# Nanobody mutations at the interface with a prophage protein

The target is a prophage protein from Enterobacteriaceae.

Target sequence: MIVPVDAERDEQGYWTHPALSGSGCESAADFHDWLSSQGLQCFVMCMCDEAPELFSVRSGGEEPDARDWMPEPPDDDGWFLGSVHDTRYGPACYWLRHIRTG

Starting nanobody, numbered sequentially rather than by an antibody scheme: EVQLVESGGGLVQPGGSLRLSCAASGFTFRNYIMSWVRQAPGKGLEWIGRISRGRGTIYNPSLKSLVTISRDNSKNTLYLQMNSLRAEDTATYYCAKNSPLYPESDNPLELIDYWGQGTTVTVSS

The predicted pose of the binder on its target:
Amino acid sequence: MIVPVDAERDEQGYWTHPALSGSGCESAADFHDWLSSQGLQCFVMCMCDEAPELFSVRSGGEEPDARDWMPEPPDDDGWFLGSVHDTRYGPACYWLRHIRTG
Amino acid sequence: EVQLVESGGGLVQPGGSLRLSCAASGFTFRNYIMSWVRQAPGKGLEWIGRISRGRGTIYNPSLKSLVTISRDNSKNTLYLQMNSLRAEDTATYYCAKNSPLYPESDNPLELIDYWGQGTTVTVSS
């Protein structure tokens, strides 16, 4: 069972949970299969939507990294951080949660 | 069941203002990005904008000066304020819920997983 791990985010604010980085996922289809195999659901948040003010602190046309972004989980219980990484939409984070154990 | 029910449409004169509401149920409203979309008669869908759970907004650049999206998380309600309405703003306006999964697309309509029934706004003198 995958458990929450304290994120040691790099200089740019990026990080991937060891269970995900060790999973061998290389595509979106791999990731969806991995979620299913681990009994996990995912909630994606993008910095551009969650903290748009962070995009305005950069000049010279460079896209911001995630160093100043402190993402907050969805309000429901059980979410833990799966990753913070760069995307074509700017920085994003994955929140992971175990599908109901019943 | 996710339900999105729009209201507040109707007839308005050019230059007038109108506020549309969308009552949401069946999901934890405050967690989700919400969008407004419209469709003028005989035209395709036009994305108006979206509002994050932190209330940050992103608008279609062509509509940015005409609209304001807001939300009241305590009432599970999404709003669209429209000002200085013109005949070309006549359309059916849809409340929409964005997916918690971000597909890789430049088309903001592809981020929507649930739609309301729509409410009709007619701008006519």

Every structure and outcome here is a computed prediction, not a laboratory measurement.

## CDR3 and the target surface from Cys42 to Tyr89

Does Asp106Ile reduce predicted binding to the target? No, predicted binding holds. Asp106, in the binder's CDR3, forms a salt bridge with Arg88 in a target loop. Isoleucine has no charge to offer, but it rests against the same arginine, and this nonpolar contact may make up for the lost pairing. The starting sequence remains the working design.

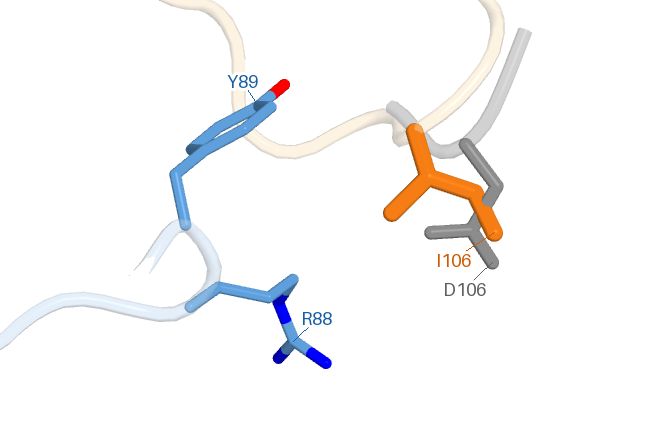
Asp106Ile near target Arg88 and Tyr89, with the old side chain in gray, the new one in orange and target residues in blue. The close-ups each come from a single predicted structure, whose polar contacts are dashed; the text counts only contacts that most of the models share.

Does Leu101Gln strengthen the binder's modelled hold on the target? No, binding is predicted to weaken. Leu101 in CDR3 lies against Cys42 on a target strand, whereas the glutamine cannot be placed with confidence. A polar amide is probably a poor substitute where a hydrocarbon side chain covers a nonpolar surface. The working design keeps leucine.

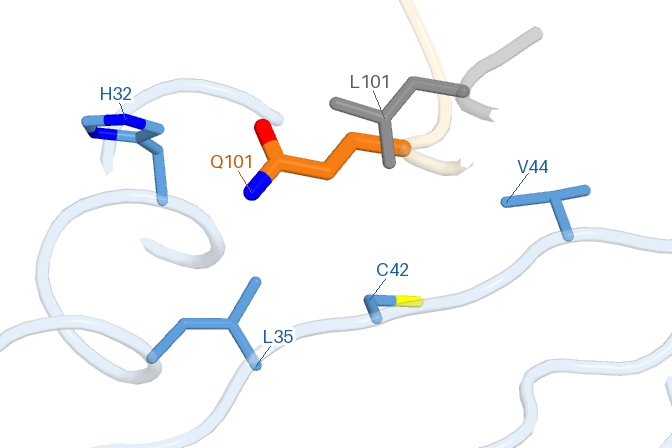
Leu101Gln with target His32, Leu35, Cys42 and Val44.

Does the Tyr102Trp design represent an improvement in predicted binding? No, it is predicted to be neither better nor worse. Tyr102 in CDR3 touches target Val44, Cys46 and Tyr89 and hydrogen-bonds to target Asp49. The larger tryptophan keeps no consistent contact, while binder Asp106 gains a hydrogen bond to Tyr89. That gain may compensate in part, though the contacts do not fully explain why so little changes. Tyrosine stays.

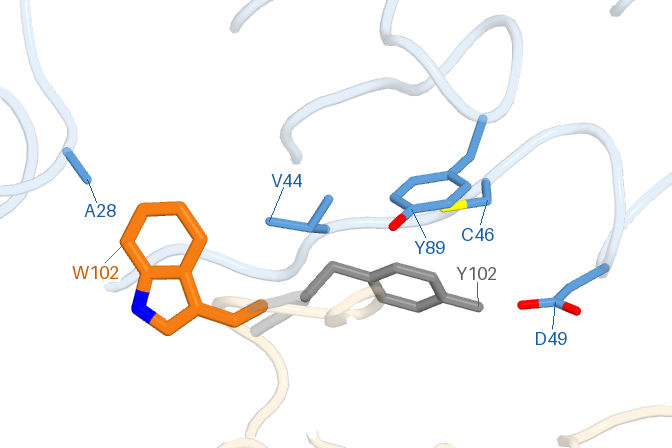
Tyr102Trp with target Val44, Cys46, Asp49 and Tyr89.

## CDR2 and the target's acidic helix

Does Arg53Asn reduce predicted binding? Yes, the prediction is for weaker binding. Arg53 in CDR2 lies against target Met45 and Glu50, forms a salt bridge with Glu50 and hydrogen-bonds to the backbone of target Glu72. With asparagine, the placement becomes uncertain. A short, neutral side chain presumably lacks both the reach and the charge for this site, and the mutation is dropped.

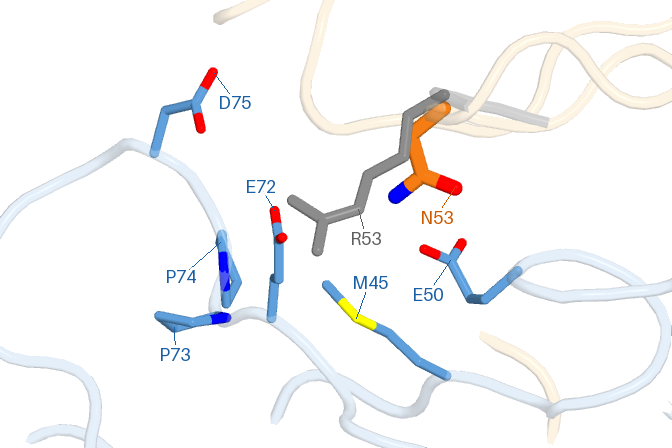
Arg53Asn, laid onto the earlier design's pose, with target Met45, Glu50 and Glu72.

Does Arg50Lys strengthen the predicted hold on the target? No, modelled binding stays roughly where it was. The binder's Arg50, also in CDR2, makes a salt bridge with Asp49 in a target helix. Lysine preserves the positive charge, which may be why it is tolerated, but its position is too uncertain to say whether the bridge survives. The working design retains arginine.

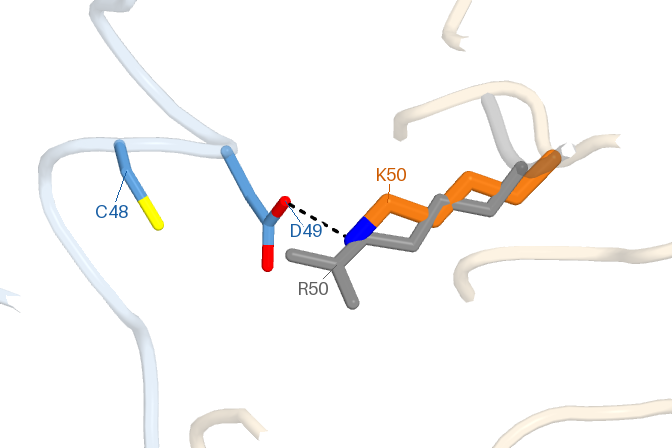
Arg50Lys beside target Cys48 and Asp49.

## CDR3 along the target strand

Is the Pro100Ile design an improvement in predicted binding? No, it is a predicted regression. Pro100 in CDR3 sits against target Phe43, and its backbone hydrogen-bonds to the backbone of target Val44. No reliable arrangement emerges for isoleucine. Since both residues are nonpolar, the loss suggests that shape matters here: the proline ring restricts the backbone and may hold it in line with the target strand. Proline is kept.

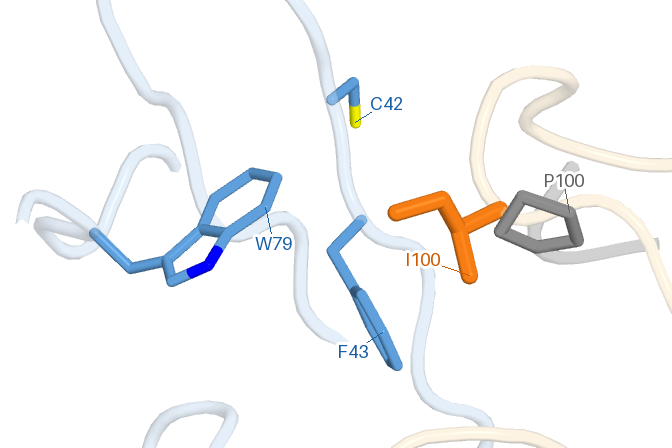
Pro100Ile with target Cys42, Phe43 and Trp79.

Does Pro100Asp reduce modelled binding? Yes, it is predicted to reduce it. Proline's contact with target Phe43 and its backbone bond to Val44 again give way to an uncertain placement. Aspartate brings a charge next to an aromatic surface, which may carry its own cost, but the feature it shares with isoleucine is the missing ring. The working design is unchanged.

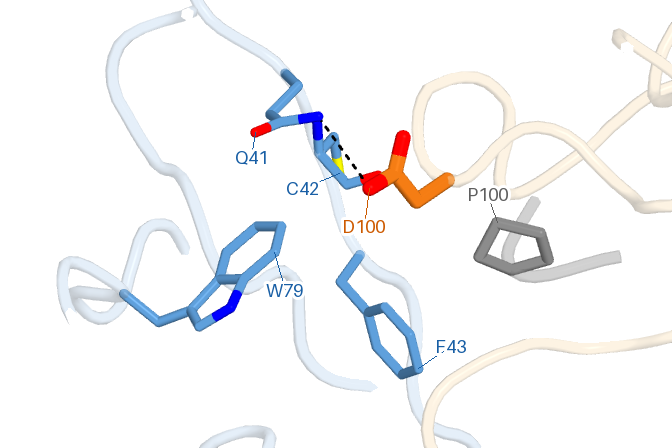
Pro100Asp with target Gln41, Cys42, Phe43 and Trp79.

## The flanks of CDR2 and CDR3

Does Gly56Asn strengthen the binder's predicted grip? Yes, modelled binding becomes far stronger. Gly56 in CDR2 has no lasting contact with the target, while asparagine reaches target Pro52. Nearby, binder Arg53 gains a salt bridge with target Asp75. The benefit may come both from the added side chain and from a loop that presents Arg53 more favorably. Asn56 enters the working design.

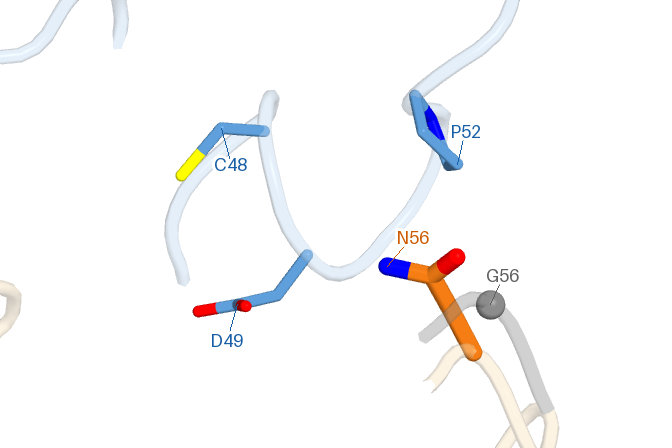
Gly56Asn with target Cys48, Asp49 and Pro52.

Does the Leu111Ala design improve on that in predicted binding? Yes, it is a predicted improvement. Neither leucine nor alanine at this CDR3 position makes steady contact with the target, and binder Ile33 loses its contact with target Asp49, so the contacts do not explain the gain. One possibility is that a smaller side chain lets CDR3 settle differently. The working design now carries Asn56 and Ala111.

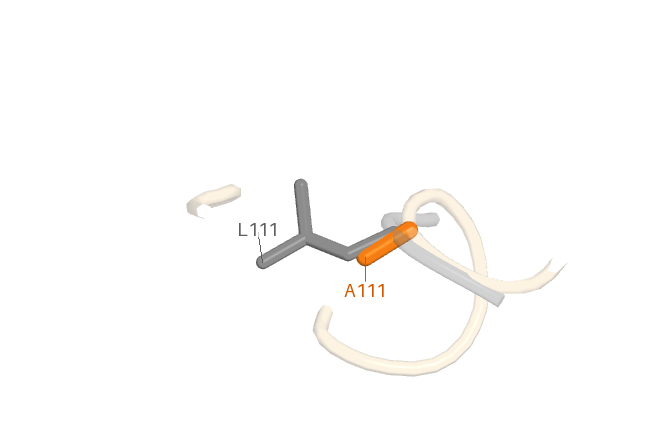
Leu111Ala, with no target residue close enough to be drawn.

## Around the target strand and the Glu72 to Asp76 loop

Does Arg53Trp reduce predicted binding? Yes, computed binding falls sharply. In the working design, Arg53 now pairs with target Glu50 and Asp75, hydrogen-bonds to the backbone at Glu72 and Pro73, and still lies against Met45. Tryptophan finds no dependable position. It is large, but its rigid, uncharged ring probably cannot stand in for a flexible cation among acidic groups. Arginine stays.

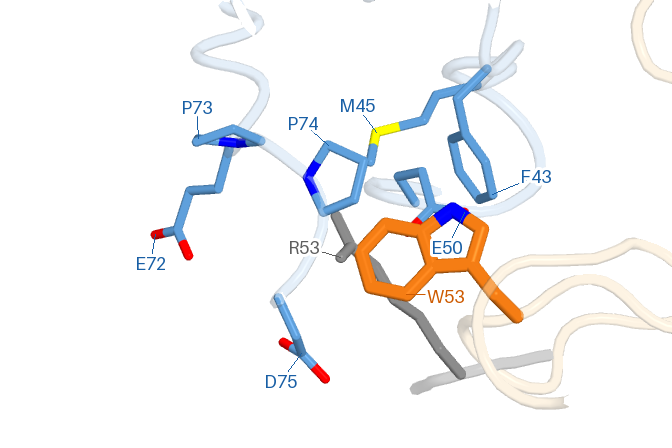
Arg53Trp with target Met45, Glu50, Glu72, Pro73 and Asp75.

Does Leu101Ser strengthen the modelled hold on the target? No, binding is predicted to be far weaker. Serine still touches target Cys42, as leucine does, while binder Thr28 stops resting against target Asp76. Simply reaching Cys42 therefore seems insufficient. Together with the glutamine design, this suggests that position 101 needs nonpolar bulk, and leucine is retained.

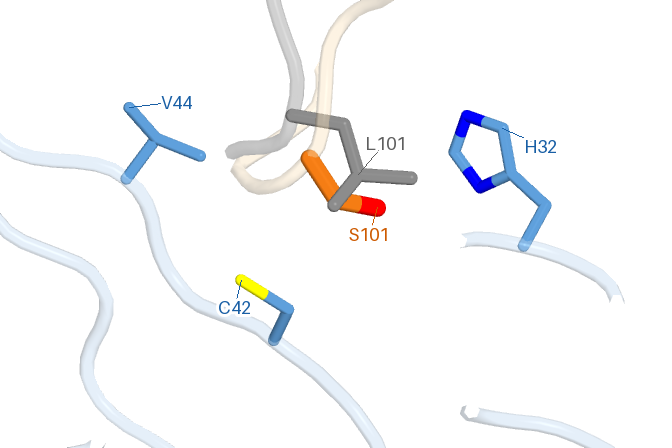
Leu101Ser with target His32, Cys42 and Val44.

Does the Arg53Gln design represent an improvement in predicted binding? No, it is a large predicted regression. Glutamine is longer than asparagine and can donate hydrogen bonds, yet it too cannot be positioned reliably. Being neutral, it has no way to reproduce arginine's salt bridges to target Glu50 and Asp75, a likely reason for the loss. The mutation is set aside.

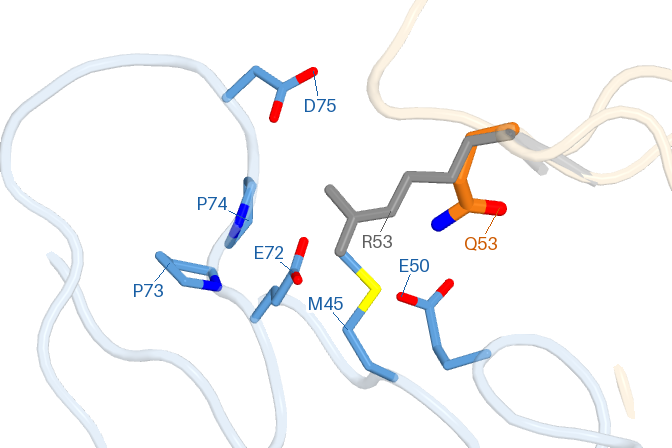
Arg53Gln, laid onto the earlier design's pose, with target Met45, Glu50, Glu72 and Asp75.

Does Asn31His reduce predicted binding? Yes, modelled binding is much weaker. Asn31 in the binder's CDR1 nestles against target Phe43, Pro74 and Asp75, hydrogen-bonding to the Asp75 backbone and to Asp76. The histidine design yields no trustworthy picture of these contacts. Histidine can also form hydrogen bonds, but its ring may be too bulky or point them the wrong way. Asparagine is kept.

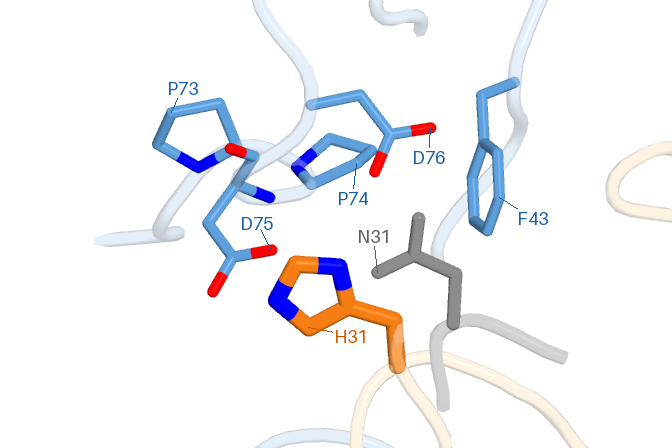
Asn31His with target Phe43, Pro74, Asp75 and Asp76.

## The target loops at Arg88 and Asp75

Does Asp106Leu strengthen the binder's predicted hold? No, computed binding stays about level. In the working design, Asp106 has its salt bridge to target Arg88 and hydrogen-bonds to target Tyr89 through both backbone and side chain. Leucine keeps only the backbone bond. As with isoleucine earlier, the charge appears dispensable, perhaps because water competes for these polar partners. Asp106 remains in place.

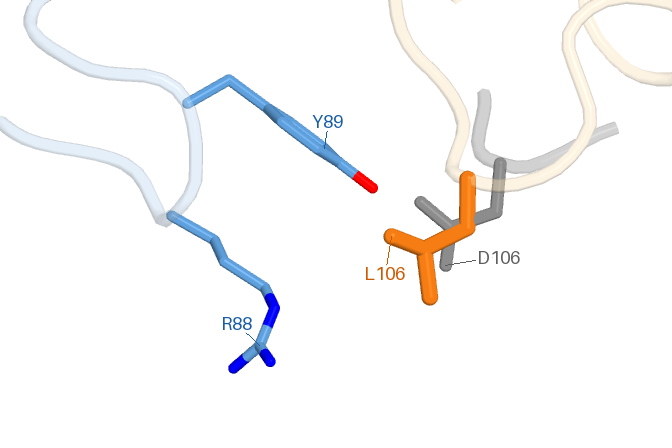
Asp106Leu beside target Arg88 and Tyr89.

Is the Asn31Thr design an improvement in modelled binding? No, the prediction is far worse. Threonine keeps the contact with target Phe43 but loses asparagine's contacts with Pro74, Asp75 and Asp76. The effect spreads: binder Thr28 no longer rests against Asp76, and binder Arg53 loses its bonds to the target backbone at Glu72 and Pro73. Asn31, which stays, seems to help seat this whole target loop in a way that neither threonine nor histidine matches.

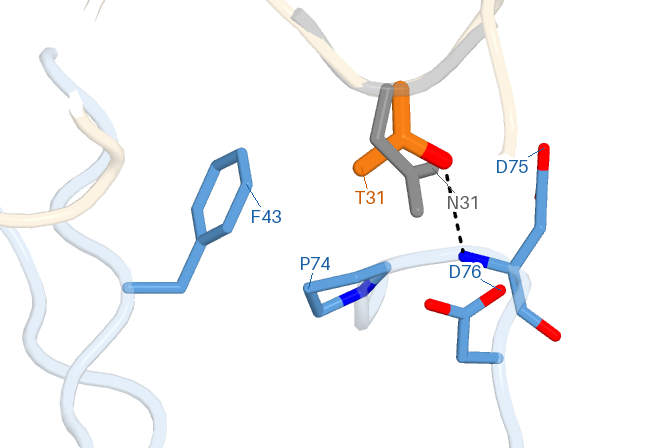
Asn31Thr with target Phe43, Pro74, Asp75 and Asp76.

Does Arg53Asp reduce predicted binding? Yes, a steep drop is predicted. Where arginine bridges target Glu50 and Asp75, aspartate has no well-defined position. A negative charge would be expected to repel those residues, although neutral replacements also fare badly, so losing arginine may account for much of the drop. The working design does not change.

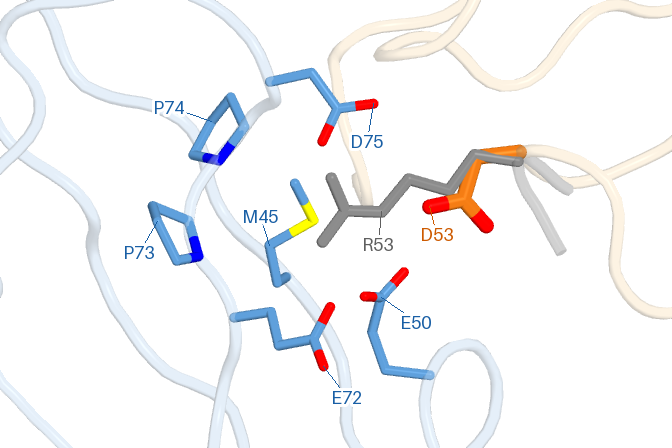
Arg53Asp, laid onto the earlier design's pose, with target Glu50, Glu72 and Asp75.

Does Arg30Leu strengthen the modelled grip on the target? No, predicted binding stays roughly where it was. Arg30 in CDR1 lies against target Asp75 and forms a salt bridge with it. Leucine keeps the touch without the charge pairing, and binder Thr28 loses its packing against target Asp76. This bridge may be expendable because binder Arg53 also pairs with Asp75. The mutation is not carried forward.

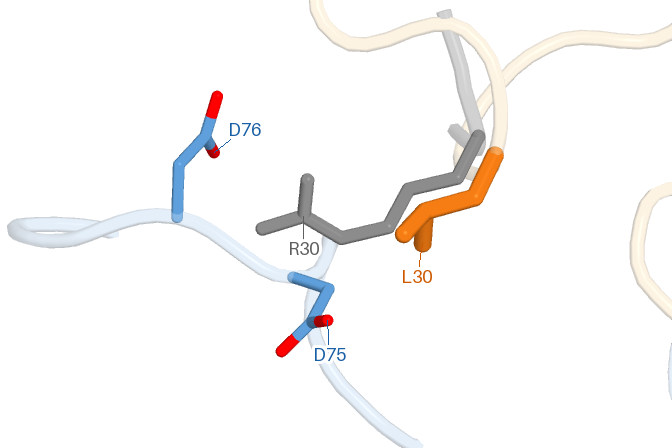
Arg30Leu beside target Asp75 and Asp76.

Does the Arg53Ser design represent an improvement in predicted binding? No, it is a major predicted regression. Serine cannot be located with confidence, and it is presumably far too short to span from target Glu50 to the loop carrying Glu72, Pro73 and Asp75. Like the other replacements at this position, it also lacks a positive charge. Arg53 is retained.

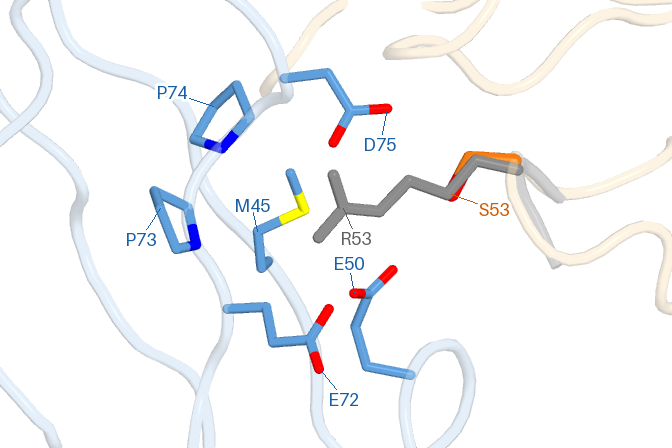
Arg53Ser, laid onto the earlier design's pose, with target Glu50, Glu72, Pro73 and Asp75.

Does Glu104Phe reduce predicted binding? No, it is predicted to increase it. Glu104 in CDR3 touches target Tyr89 but holds its negative charge close to target Asp49. Phenylalanine removes that charge and lies against target Cys46 as well as Tyr89. Elsewhere, binder Asn56 gains a hydrogen bond to Asp49, and binder Leu101 now reaches Phe31 and Leu35 on a target helix. Relief of repulsion and better nonpolar contact probably both contribute, though this design cannot separate them. Phe104 joins the working design.

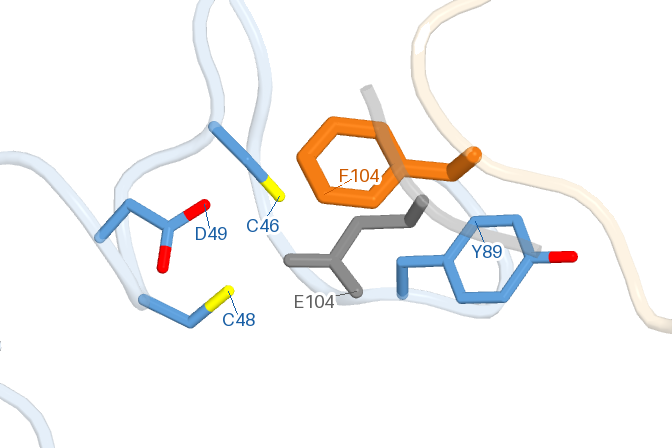
Glu104Phe with target Cys46, Cys48, Asp49 and Tyr89.

## The whole interface

The best design overall carries Gly56Asn, Leu111Ala and Glu104Phe. It is predicted to bind far better than the starting nanobody, and its interface is modelled with confidence.

Final sequence: EVQLVESGGGLVQPGGSLRLSCAASGFTFRNYIMSWVRQAPGKGLEWIGRISRGRNTIYNPSLKSLVTISRDNSKNTLYLQMNSLRAEDTATYYCAKNSPLYPFSDNPLEAIDYWGQGTTVTVSS

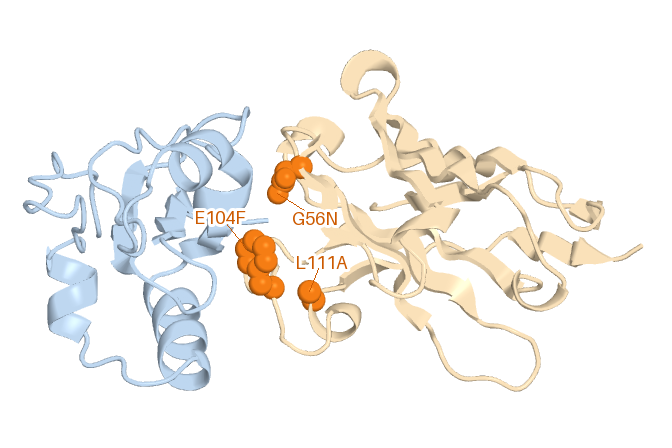
The final complex, with the target in pale blue, the binder in pale orange and the side chains that differ from the start as orange spheres.

The predictions favor a binder that meets the target's acidic residues with precisely placed polar groups. Binder position 53 calls for arginine, whose reach and charge link target Glu50 to the loop around Asp75. Position 31 calls for asparagine, fitted between that loop and target Phe43. At position 56, asparagine is strongly favored over glycine and ends up hydrogen-bonded to target Asp49.

Along the target strand and its neighbors, the predictions favor nonpolar CDR3 residues: proline at 100 against target Phe43, leucine at 101 against Phe31, Leu35 and Cys42, and phenylalanine at 104 against Cys46 and Tyr89. Alanine is preferred to leucine at 111, apparently through an indirect effect. There is more freedom elsewhere, since leucine at 30, lysine at 50, tryptophan at 102 and isoleucine or leucine at 106 each leave predicted binding about level.

The choices to avoid, by these predictions, are neutral or acidic residues at binder position 53, histidine or threonine at 31, loss of the proline at 100, polar side chains at 101, and a negative charge at 104 beside target Asp49.